Student: The target is an outer membrane lipoprotein-sorting protein from Gammaproteobacteria.

Target sequence: MFVPSVLAEPSVEQRLKQADSYRQEAGSIKAEVGVNQFVQGSLKATQLYDVYTKPGKGSLVVFKSAAEAGQKMLMQDDNYWLFMPKSRRPIRITPMQKLLGDASVGDISSLSWSESYRAEVKQPKLQVNGEDALELLLEAKSKGASYHKIELVLSASDSFPLAANLYLQSGKLAKTAQFSRGVMNNHPAVISMKLLDGIQQKNETIIEFKGSRTIDIDDKLFNPSYLVRNNLENI

Starting nanobody: EVQLVESGGGLVQPGGSLTLSCAASGFTFGIEQLAWYRQAPGKKRELVAYILIGGLPVYMKSVKGRFTISRDNAKNSVYLQMNSLRAEDTAVYYCAAREGGSKNYYWGQGTLVTVSS

Tutor: All structures and binding outcomes here are computed predictions, not measurements.

Student: What do the binder mutations I31->V, Y59->P and K103->E do, one in each CDR?

Tutor: The starting design has no reliable pose, so the old residues' contacts are unknown. Predicted affinity is lower. The variant cannot be placed reliably either, leaving no structural explanation.

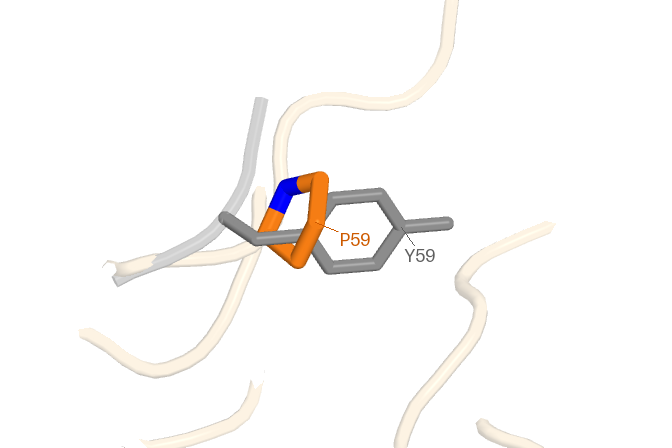
Y59->P, with the old binder laid onto the new pose, the old side chain gray and the new orange; target residues, blue in close-ups, are too distant to draw. Dashes in these pictures mark polar contacts in a single prediction; the text counts only contacts that most of the models share.

Student: What about R98->Y in CDR3?

Tutor: It gives lower predicted affinity. Both poses are uncertain, so contacts cannot say why.

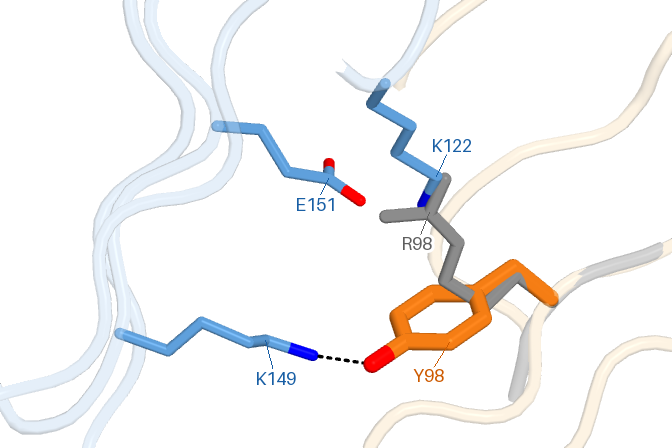
R98->Y near target K122, K149 and E151, with the old binder laid onto the new pose.

Student: And E32->Y, L56->F and G100->S, across the three CDRs?

Tutor: Predicted affinity is lower than for the start, again without a trustworthy pose to interpret.

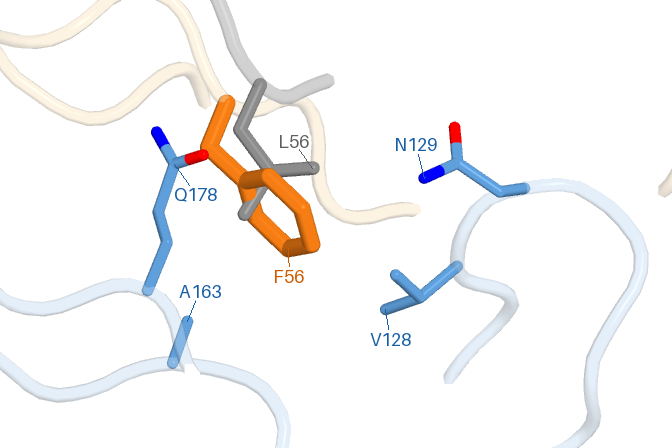
L56->F with target V128, N129, A163 and Q178.

Student: Suppose I31->V comes with Y50->F and P57->D in CDR2?

Tutor: This variant has lower predicted affinity, and its placement is unresolved. The starting design remains the template, the best design so far.

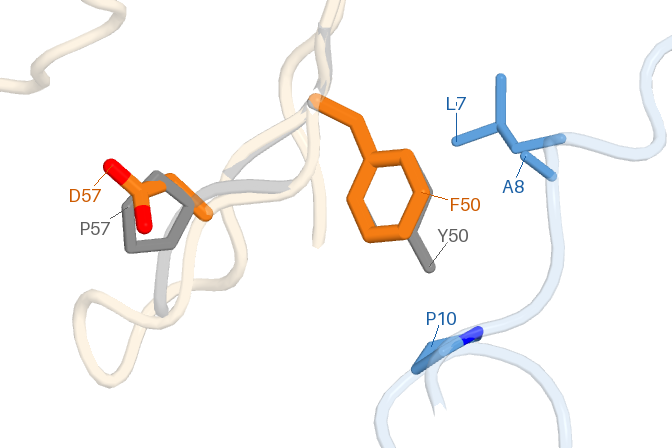
Y50->F and P57->D with target L7, A8 and P10, the old binder overlaid on the new pose.

Student: How does Q33->R in CDR1 fare?

Tutor: Q33 has no dependable contacts to compare. Predicted affinity is higher, and this becomes the template. The binder now takes a defined pose, with R33 forming salt bridges to target E135 and E151. Arginine's long, positively charged side chain can engage both strand glutamates, which probably anchors the binder in a way neutral glutamine cannot.

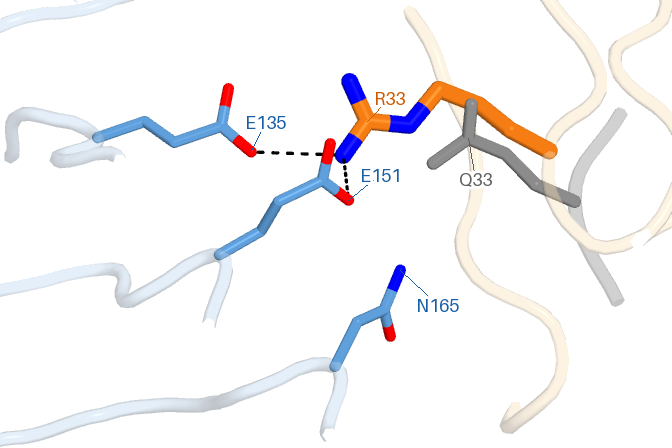
Q33->R with target E135, E151 and N165.

Student: What happens on adding G54->I in CDR2 and G101->L in CDR3?

Tutor: G54 only grazes target Q178 and L196, while G101 shares a backbone hydrogen bond with target G171. The pair gives higher predicted affinity, and both carry forward.

I54 lies against target T176, A177, K194 and L196. L101 keeps the backbone bond and meets target K149, E151, Y167 and G171. Elsewhere, binder E32 gains a hydrogen bond to target N165, and binder N73 loses one to target Q201. Both hydrophobic side chains plausibly fill space that glycine leaves empty, though their contributions cannot be separated.

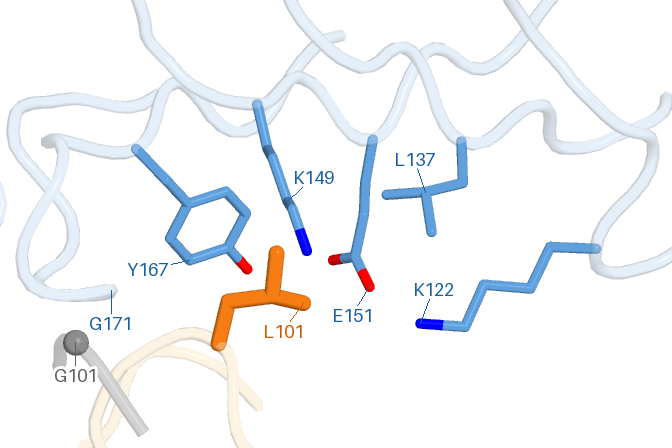
G101->L among target K149, E151, Y167 and G171, with the old binder overlaid on the new pose.

Student: What about I53->L in CDR2 with L101->E?

Tutor: I53 rests against target L173, T176, L196, G198 and Q201, and L101 sits as just described. Predicted affinity comes out lower, so the template stays. L53 loses target L173. E101 gains a salt bridge to target K149 but no longer packs against target E151. A negative charge near that glutamate may cost more than the bridge returns, although either mutation could be responsible.

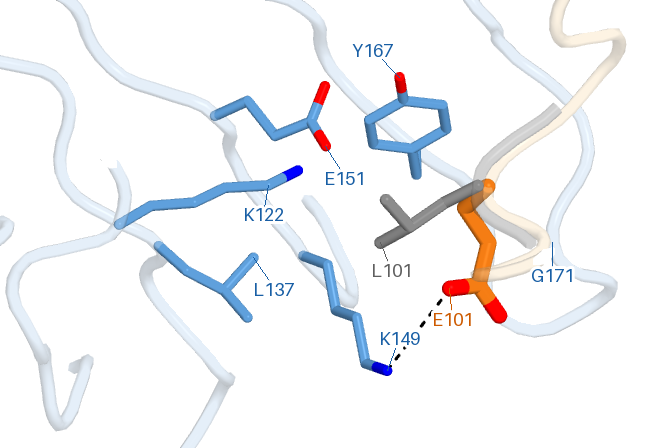
L101->E with target K149, E151, Y167 and G171.

Student: And I53->L combined with G30->T in CDR1 and V58->A in CDR2?

Tutor: G30 just brushes target G198 and Q201, V58 contacts target L126 and V128, and I53 starts as before. Here predicted affinity is higher, and all three enter the template.

T30 sits against target G198, hydrogen bonding to its backbone and to target Q201. L53 retains target T176 and Q201, while A58 keeps only target L126. Binder Y50, I54 and L56 gain packing against target L126, Q178 and A163 respectively, and binder E32 loses both its bond to target N165 and its closeness to the like-charged E151. Threonine's hydroxyl may secure the target loop while CDR2 settles, but no mutation is isolated.

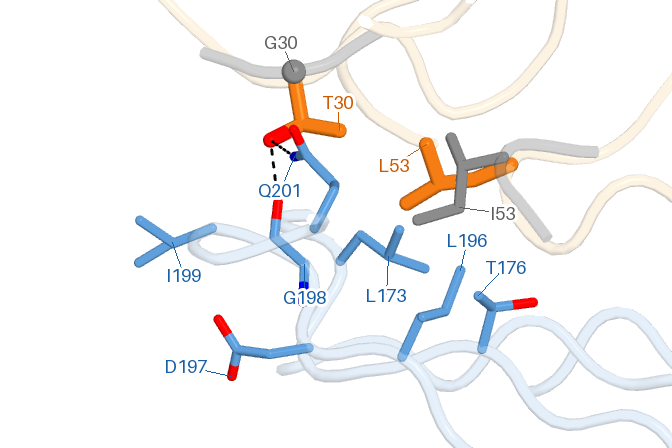
I53->L and G30->T with target L173, T176, L196, G198 and Q201.

Student: How do I54->L, R98->K and G100->Y compare?

Tutor: I54 covers target T176, A177, Q178, K194 and L196. R98, though near the positive target K122, forms a salt bridge with target E151 and a hydrogen bond with Y167. G100 hardly reaches target G171. Predicted affinity is much lower, and none is kept.

L54 has the same partners, and Y100 reaches target K172 and L173, but K98 loses both polar bonds. Lysine probably cannot reproduce the geometry of arginine's broad, flat tip, though the other mutations may also hurt.

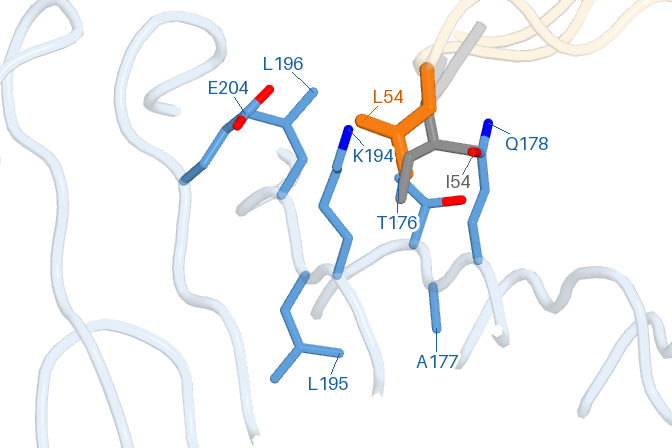
I54->L with target T176, A177, Q178, K194 and L196.

Student: What of G100->A and S102->T, both in CDR3?

Tutor: Both old residues skim target G171, and S102 also skims S170. The variant's predicted affinity is far lower, so the template stands. A100 makes only glancing contact, and T102 has no stable partner. Between them, binder L101 loses its packing against target K149, E151 and Y167 and meets K172 instead. Even small additions may reshape this loop and unseat the leucine.

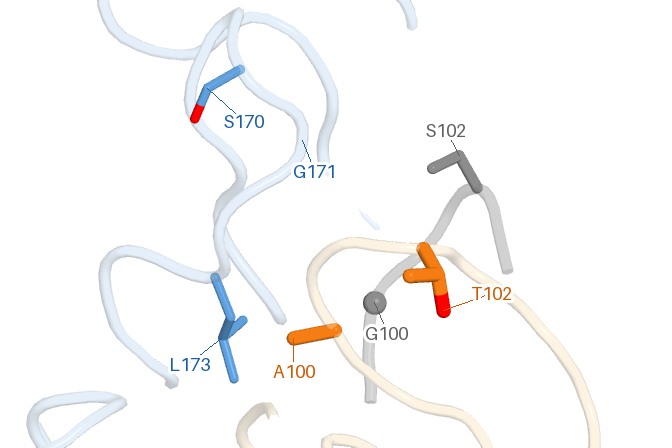
G100->A and S102->T with target S170, G171 and L173.

Student: What do T30->Q and L101->Q do?

Tutor: T30 hydrogen bonds to target G198 and Q201, and L101 lies against target K149, E151 and Y167. Together they lower predicted affinity and are dropped. Q30 loses both hydrogen bonds. Q101 keeps the backbone bond, contacts target L137, E151 and Y167, and hydrogen bonds to K149. The cost could come from the lost bonds at binder position 30, a more polar residue at 101, or both.

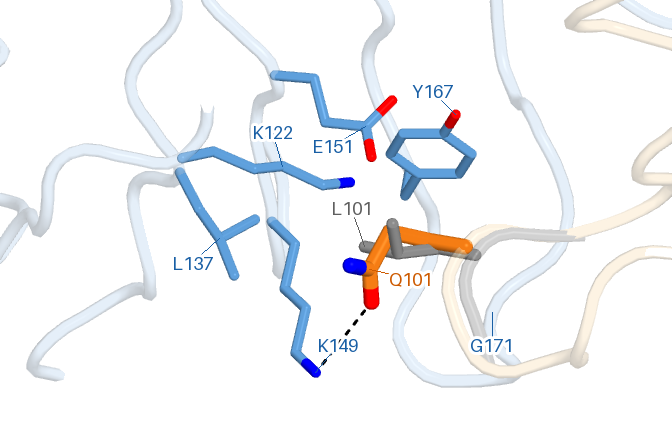
L101->Q with target L137, K149, E151, Y167 and G171.

Student: And T30->S with L56->S?

Tutor: T30 has those same two bonds, and L56 nestles against target V128 and A163. Predicted affinity falls much lower, leaving the template unchanged. S30 keeps the bond to target G198 but not Q201. S56 exchanges its hydrophobic contacts for a hydrogen bond to target Q178. Serine is probably a poor cover for that nonpolar patch, and the change at binder position 30 may add to the loss.

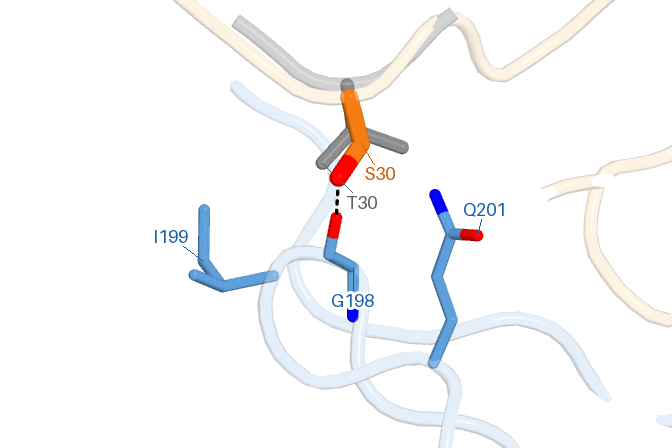
T30->S with target G198, I199 and Q201.

Student: What about L56->V with P57->A?

Tutor: L56 again starts on target V128 and A163, while P57 lightly touches target Q127 and V128. Predicted affinity is higher, making this the template. V56 contacts target A163 and Q178, A57 remains peripheral, and binder I54 gains target L195. Valine may fit more compactly while staying hydrophobic, or removing proline may relax the backbone.

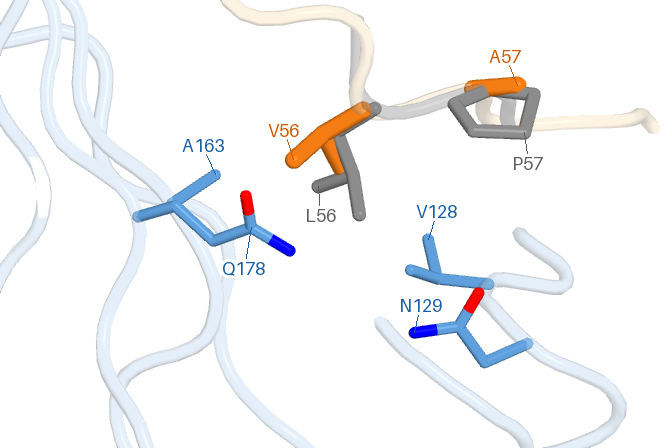
L56->V and P57->A with target V128, N129, A163 and Q178.

Student: How do E32->F and L53->I turn out?

Tutor: E32 leans on target Y167 and L173, and L53 on target T176, L196 and Q201. They give far lower predicted affinity and are not kept. F32 finds no lasting contact, I53 touches only target L173 and T176, and binder T30 loses its packing against target G198. The rigid ring may not fit where glutamate lies, but the reversion at 53 could contribute too.

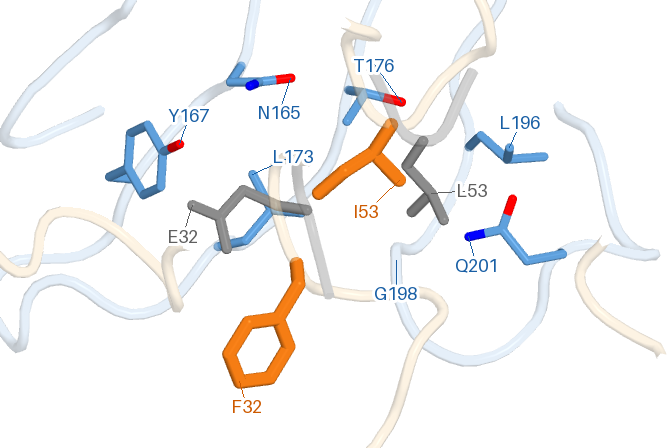
L53->I and E32->F with target Y167, L173, T176, L196 and Q201.

Student: Which design is best overall?

Tutor: The template carrying G30->T, Q33->R, I53->L, G54->I, L56->V, P57->A, V58->A and G101->L. Its predicted affinity is much higher than the start's, and its interface is confidently modelled.

Final sequence: EVQLVESGGGLVQPGGSLTLSCAASGFTFTIERLAWYRQAPGKKRELVAYILLIGVAAYMKSVKGRFTISRDNAKNSVYLQMNSLRAEDTAVYYCAAREGLSKNYYWGQGTLVTVSS

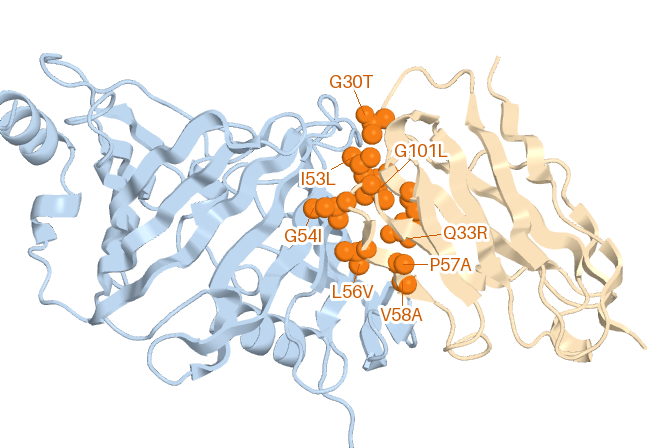
The whole final complex, with the target pale blue, the binder pale orange and side chains that differ from the start as orange spheres.

Student: So what does this target want from a binder?

Tutor: The predictions favor arginine at binder position 33, facing target E135 and E151, the only gain traced to a single mutation. They also favor keeping binder R98 against target E151 and Y167.

Around those charges, they favor aliphatic binder residues: L53 and I54 over target T176 and L196, V56 against A163, and L101 against Y167. Binder T30 supplies a short hydrogen-bonding side chain for the target's G198 loop. Unchanged binder residues add support, with Y50 bonding to target E135, Y59 pairing backbones with Q127, and framework K61 bridging to D132.

They disfavor polar replacements at binder positions 56 and 101, larger residues at 100 and 102, aromatics at 32, and replacing T30 or R98. Most of those warnings come from combined mutations, so the blame on any one position is tentative.